# Substitutions in a minibinder against a Streptomyces I36 protein

The starting design was a helical minibinder of 72 residues, resting its second and third helices against loops and a short stretch of strand on its target, a peptidase inhibitor family I36 protein from Streptomyces. Every structure and binding outcome here came from computation, and none was measured.

Target sequence: MLAATGTLAATAGLSGTAAAGEVGVTAACPRGAFCMYTGANQTGTMYARYSNWSGTISGIKSVYNNGNPQPGYDHVNFTWQYNGNTFTKCFHYPFDTPYKTNYVGVTAKKVVWRGEC

Starting binder: SFREIVRAIERFREEVMRRLRSGEYSSVEEALEEIFRFREEIIRRDWRGMSKRERGEFLQRIGEFMQEVHDQ

Folding the sequences together gives this model.
């Protein structure tokens, strides 16, 4: 049971239970992980991957590479599907861009740790 | 040798998992931080002596271990 409450400038009047969807559960991407989120801008449910992974996670709307700097092993090839097509993009760790991006809602399929893009 | 590094990972994993199950960590995050420190120490001591294959295997094993702890 979560009462429907807003996150507002007037939050002083709220008792502390946040409504689902109104207050996004934002989990910071843990150090060393590549993170996939069901909401844009790293909001919603977070899936962290610390090693190579293949699978299926639908509804991904953002990603964030918080990989530990280590030449050869700190970038990520992220593979997703959208409208019947499969795509791959390489993400930097936060030192360089892009280390994060938004998606309209894609199906995550693979995370492969690598060196420089 | 890399074989000794793998054994050290296995012993460390066993100890961390034992402590985690027995409630000796105040949080999962504390356990993850200890794994990160272990990773950094092995890299400082042994990275230059590892082949490319060994480096990949080491980091994969650490990542799988961190994943196991994260999923607790």

On helix 2, binder E33 formed a salt bridge with target R31, while F36 lay against target R31 and N68. Binder W47, R55 and L59 gathered around target Y73, and M66, Q67 and H70 met the surface around target Y50.

Each mutant was compared with the baseline, the best design up to that point. Target residues are labelled as such throughout; all others are the binder's.

## F36H + L59F

The F36H + L59F mutant gave a gain in predicted affinity. On helix 2, histidine kept phenylalanine's contact with target R31 and gave up target N68, but its polar ring added a hydrogen bond to the target R31 backbone. On helix 3, F59 touched target Y73, as leucine had, and also reached target W113. Elsewhere, E40 gained a salt bridge to target R31, and K52 lost its backbone hydrogen bond to target Y73. Either substitution could have helped, and both entered the baseline.

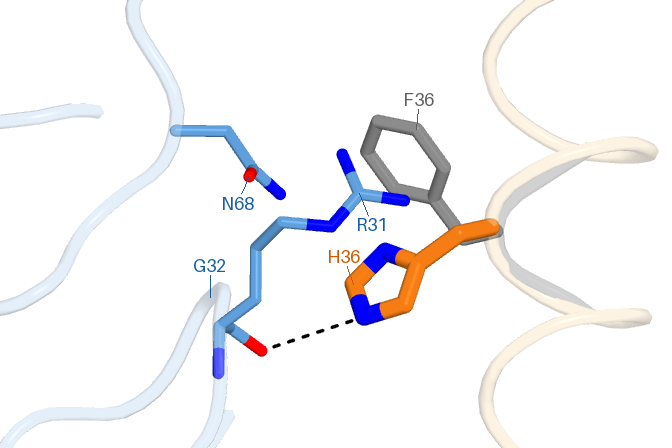
F36H near target R31, G32 and N68, with the old side chain in gray, the new one in orange and target residues in blue. Here and below, any dashes link polar atoms that lie close in one sampled model; the description keeps to bonds found in a majority of the models.

## S1G + G56I + F65V

As far as predicted binding went, S1G + G56I + F65V was beneficial. Positions 1 and 65 had no lasting target contact before or after. On helix 3, G56 had hydrogen-bonded through its backbone to target Y73, whereas isoleucine leaned on target G72, where the lack of a side chain plausibly left room. The binder shifted: W47 and R55 left target Y73, Q60 met it, F59 reached target Q70, and Q67 bonded to the target S51 backbone. All three substitutions were carried forward, their separate contributions unknown.

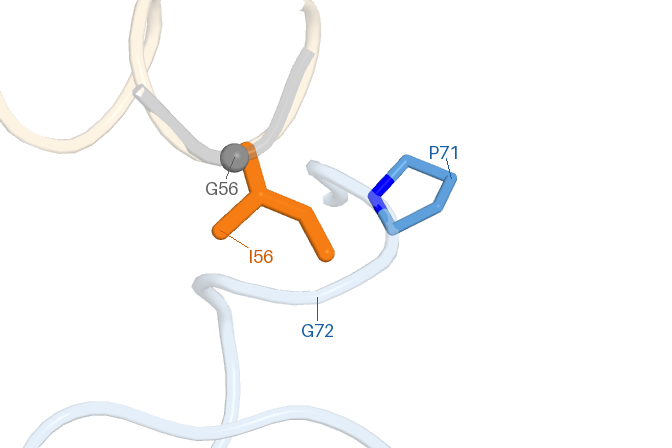
G56I beside target P71 and G72, with the old binder laid onto the new pose.

## F59R + Q60R

Applied to the baseline, F59R + Q60R strongly disfavored binding in the model. R59 still touched target Q70 and Y73, even adding a hydrogen bond to the former, and R60 kept glutamine's contact with target Y73. However, R39 lost its hold on target N68 and Q70. Two flexible, charged chains were probably a poor trade for a ring and a neutral amide. The baseline stood.

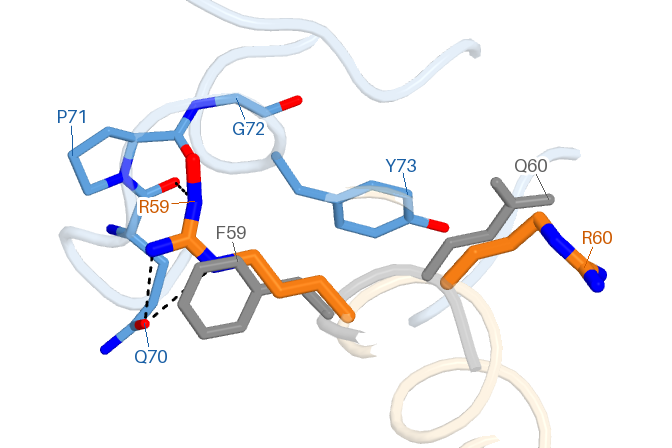
F59R + Q60R with target Q70, P71, G72 and Y73.

## E33R + H36Q + R53E

E33R + H36Q + R53E seemed to diminish predicted affinity sharply and was dropped. Reversing the charge at 33 removed its salt bridge to target R31. Q36 kept the hydrogen bond to that arginine's backbone and added one to target N68, but no longer lay against the arginine. Position 53 stayed clear of the target. Bringing positive charge toward target R31 was a plausible cost, though it was not isolated.

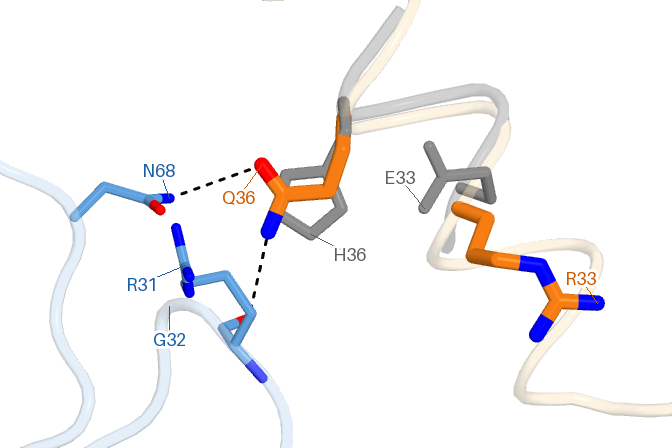
H36Q and E33R with target R31, G32 and N68.

## Q60M + Q67E

Predicted binding strength for the Q60M + Q67E mutant was far lower than for the baseline, which was retained. Methionine touched target Y73 as glutamine had. Q67, on helix 3, had hydrogen-bonded to target R49 and the backbone of target A48, Y50 and S51. Glutamate gained a salt bridge to target R49 and another bond to target S51, but lost the bond to target A48. A carboxylate cannot donate a hydrogen bond as an amide can, which may have mattered here.

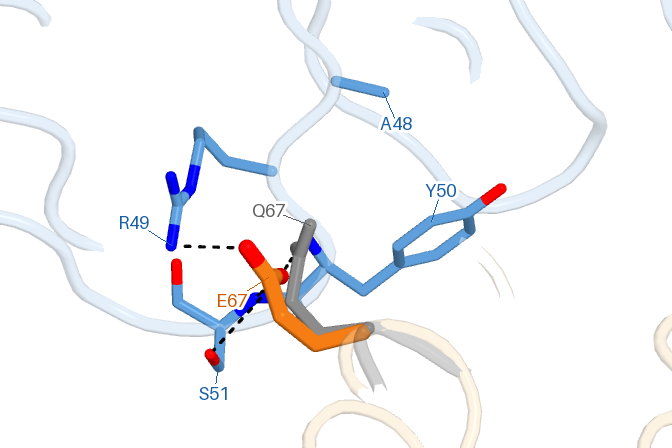
Q67E among target A48, R49, Y50 and S51, with the old binder laid onto the new pose.

## H36Y + F59L

H36Y + F59L brought a loss of predicted affinity and was set aside. Tyrosine rested on target R31 and N68 without histidine's backbone hydrogen bond. Leucine still met target Q70 and Y73, but the binder moved: W47 reached target Q70, R39 lost its hydrogen bond there, and I56 left target G72. The smaller side chain at 59 may have supported the earlier arrangement less well.

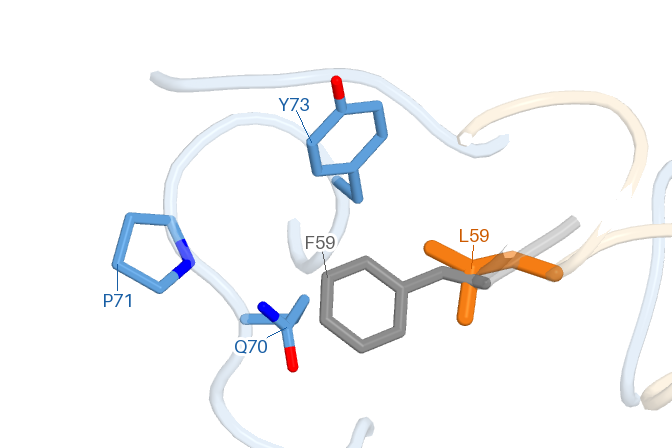
F59L beside target Q70, P71 and Y73.

## E14R + S26R

For binding the target, E14R + S26R was predicted to be beneficial. Neither position 14, on helix 1, nor position 26, in a loop, touched the target consistently before or after. The binder became more positively charged, but the contacts offered no explanation for the gain. Both arginines joined the baseline.

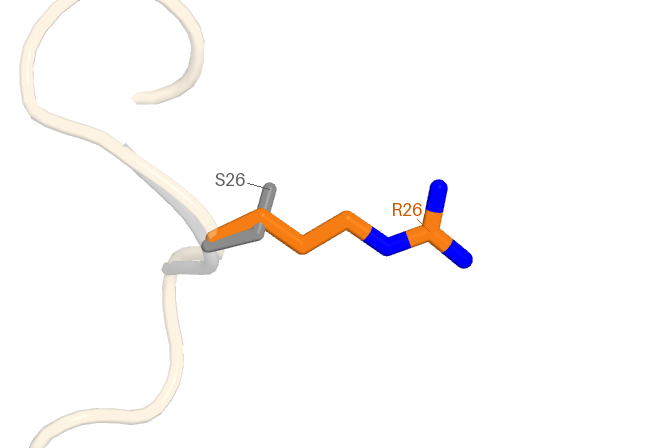
S26R, with no target residue close enough to be drawn.

## E33D + I56L + E64Q

On this baseline, E33D + I56L + E64Q was computed to disfavor binding heavily. Aspartate kept the charge at 33 but, being shorter, lost the salt bridge to target R31. Where isoleucine had sat against target G72, leucine only grazed target G72 and Y73. Position 64 remained at the fringe of target S51. Even these conservative substitutions apparently altered reach and shape too much, and none was kept.

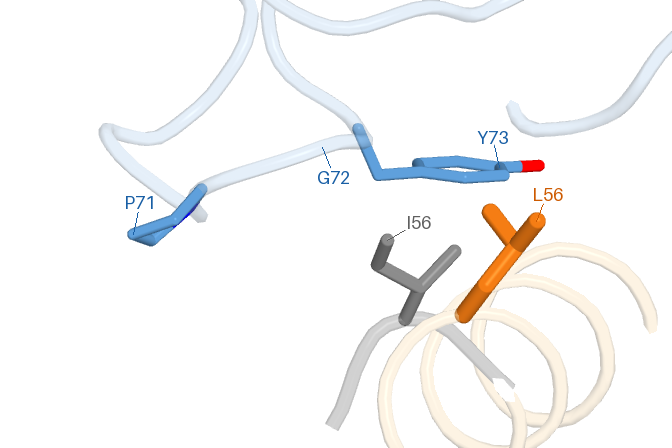
I56L near target P71, G72 and Y73.

## L32M + F59T

L32M + F59T appeared to weaken modelled affinity greatly and was discarded. Methionine on helix 2 preserved leucine's contact with target Y50. The small threonine at 59 kept target Y73 but lost target Q70. Meanwhile, E33 and H36 lost their polar links to target R31, and R39 came near that like charge. Removing the ring may have unsettled the wider interface, although L32M could have contributed.

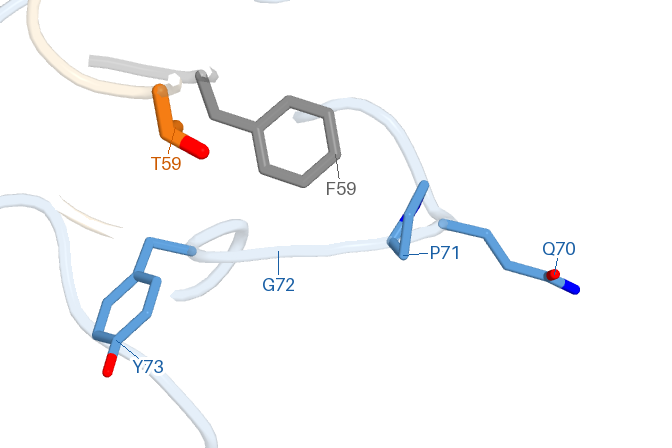
F59T with target Q70, P71, G72 and Y73.

## H36Q + I56A + V65L

Modelled binding for H36Q + I56A + V65L fell far below the baseline, so it went no further. Q36 retained histidine's contacts with target R31 and added a hydrogen bond to target N68. Position 65 still made no lasting contact. Alanine at 56 traded contact with target G72 for a backbone bond to target Y73, as glycine once had there. The binder shifted, W47 returning to target Q70 and Y73 as F59 left the former and Q60 the latter. This suggested that isoleucine had helped set the pose.

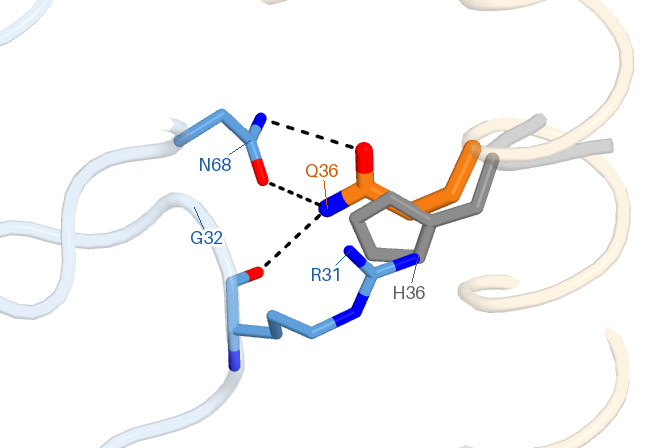
H36Q beside target R31, G32 and N68.

## H36Y + Q60M

The H36Y + Q60M mutant came out about even in predicted affinity, and the baseline stayed. This time tyrosine kept the bond to the target R31 backbone, lay against that residue and target N68, and hydrogen-bonded to the latter. Methionine preserved contact with target Y73. E33 lost its salt bridge, and R39 its contact with target N68, at no evident net cost. This tolerance cast suspicion on the earlier partners of these substitutions, F59L and Q67E.

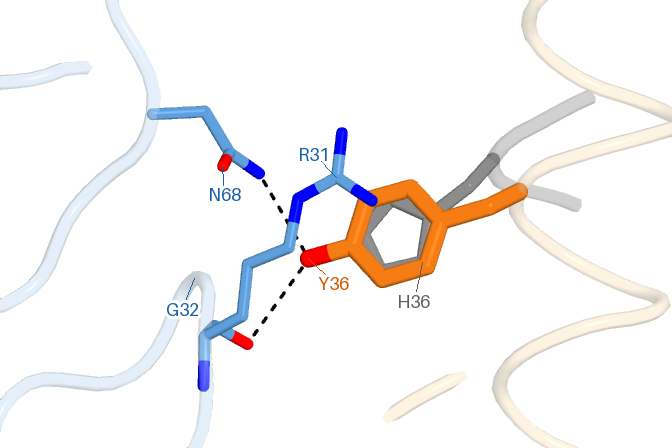
H36Y beside target R31, G32 and N68.

## F59N + M66I

In terms of predicted binding, F59N + M66I was severely detrimental and was rejected. F59 had covered target Q70 and Y73, and M66 had touched target Y50. The mutant could not be placed reliably, so its contacts were unknown. A small polar residue at 59 and a stiffer, branched one at 66 may have disturbed both tyrosine patches.

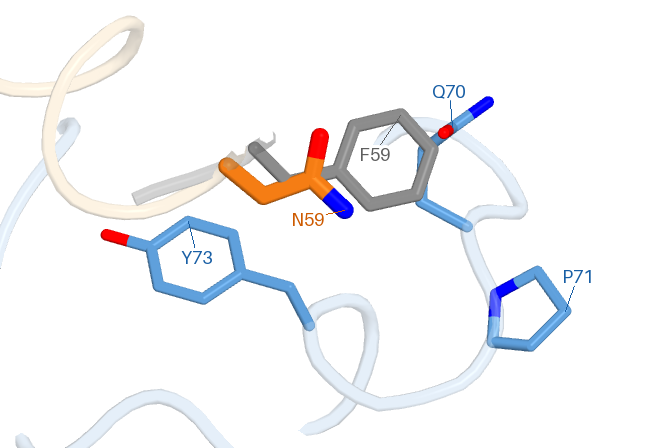
F59N with target Q70, P71 and Y73.

## G63T + E64D

Added to the baseline, G63T + E64D was predicted to disfavor binding strongly, and neither was adopted. G63, on helix 3, had only brushed target Y50 and S51, while threonine pressed against target Y50 and Y73. Position 64 skimmed target S51 in both forms. The added bulk may have crowded a close approach, or two residues less suited to helices than glutamate may have strained helix 3.

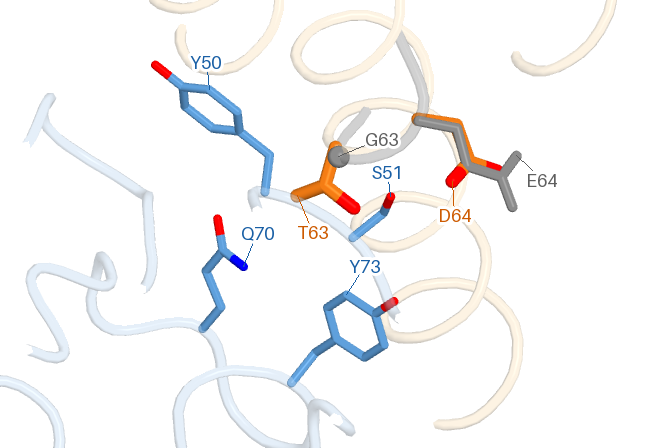
G63T + E64D with target Y50, S51, Q70 and Y73.

## L32M + Q67E

L32M + Q67E seemed to cut computed affinity steeply, leaving the baseline in place. M32 again maintained contact with target Y50, while H36 lost its bond to target R31 and R39 approached that positive charge. E67 again gained the salt bridge to target R49 and lost the target A48 backbone bond. The repetition supported a preference for the amide, though L32M remained a suspect too.

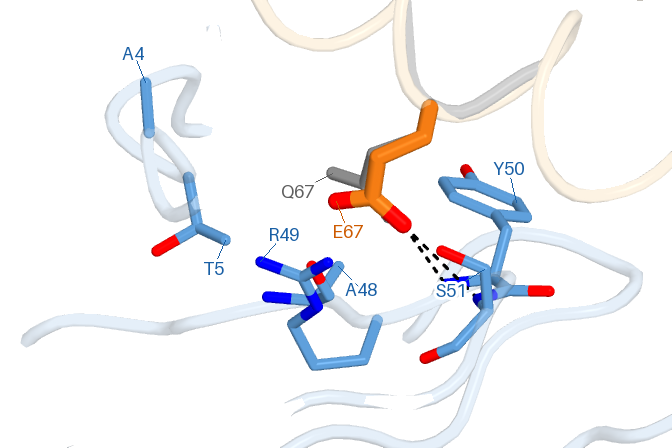
Q67E near target A48, R49, Y50 and S51, with the old binder laid onto the new pose.

## E40N + I56R

Binding strength for E40N + I56R was predicted to be much lower than for the baseline, and the pair was dropped. Neutral asparagine on helix 2 gave up glutamate's salt bridge to target R31. Arginine at 56 still touched target G72, but the binder shifted and R39 left target N68. Either the lost charge pairing or the longer, charged chain could have been responsible.

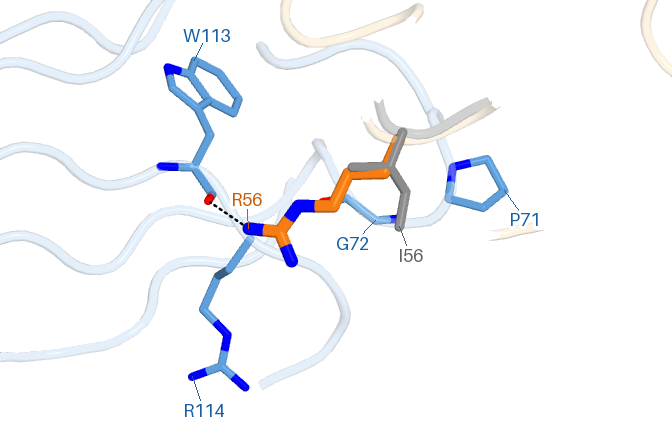
I56R near target P71, G72, W113 and R114.

## F59L + Q60V

F59L + Q60V produced a large loss of predicted affinity and was not retained. F59 had met target Q70 and Y73, with Q60 also against that tyrosine. No trustworthy placement emerged for the mutant. Shortening both neighbors may have left too little surface against this loop.

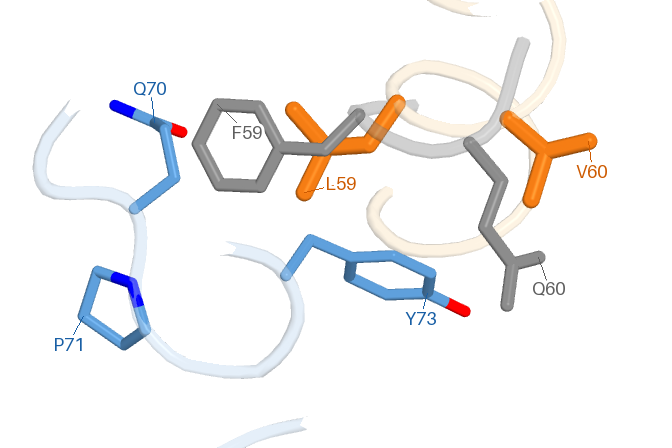
F59L + Q60V with target Q70, P71 and Y73.

## L32D + F59L

As far as modelled binding went, L32D + F59L was highly detrimental, and the baseline held. Aspartate lost leucine's contact with target Y50, and L59 kept only target Y73. The binder shifted, bringing W47 and R55 back to target Y73, while I56 left target G72 and H36 lost its backbone bond. Charge probably suited position 32 poorly, compounding the loss of the ring.

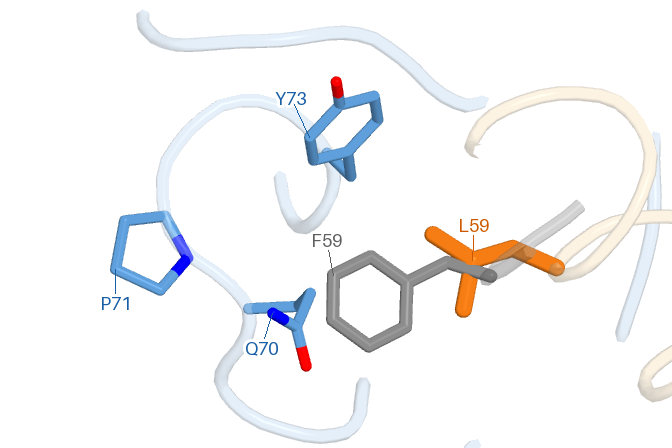
F59L near target Q70, P71 and Y73.

## L32K + Q67R

Applied to the baseline, L32K + Q67R greatly disfavored predicted binding and was discarded. L32 had rested on target Y50, and Q67 had bonded along target A48 to S51. The mutant's placement was too uncertain to read contacts from. Lysine put charge at a hydrophobic position, and arginine may have been too long or repelled by target R49.

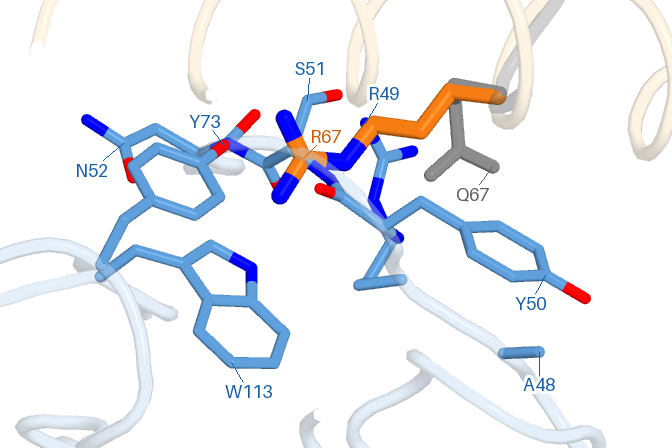
Q67R near target A48, R49, Y50 and S51, with the mutant laid onto the earlier design's pose.

## The final design and what the target asked for

The best design carried S1G + E14R + S26R + F36H + G56I + L59F + F65V. It was predicted to bind far better than the start, with a confidently modelled interface.

Final binder: GFREIVRAIERFRREVMRRLRSGEYRSVEEALEEIHRFREEIIRRDWRGMSKRERIEFFQRIGEVMQEVHDQ

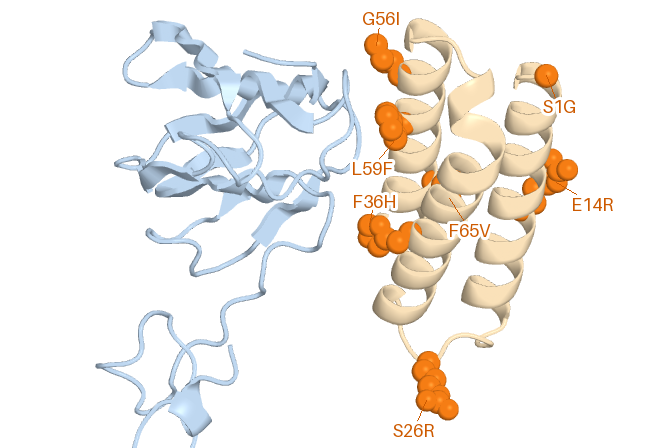
The final complex, with the target in pale blue, the binder in pale orange and side chains that differ from the start as orange spheres.

Since substitutions always came in groups, each preference remained an inference. Around target R31, the predictions favored glutamates at 33 and 40 and a polar ring at 36, histidine or possibly tyrosine, although the E33 salt bridge was not indispensable. Along the target loop from N68 to Y73, they favored isoleucine at 56, phenylalanine at 59 and glutamine or methionine at 60, with R39 alongside. Around target Y50, they favored hydrophobic L32 and M66, the neutral amide of Q67 and a small residue at 63, with H70 completing the patch.

The predictions argued against replacing the ring at 59, placing charge at 32 or 67, and shortening or removing the acids facing target R31. A new hydrogen bond or salt bridge was no guarantee of better predicted binding when the surrounding fit changed with it.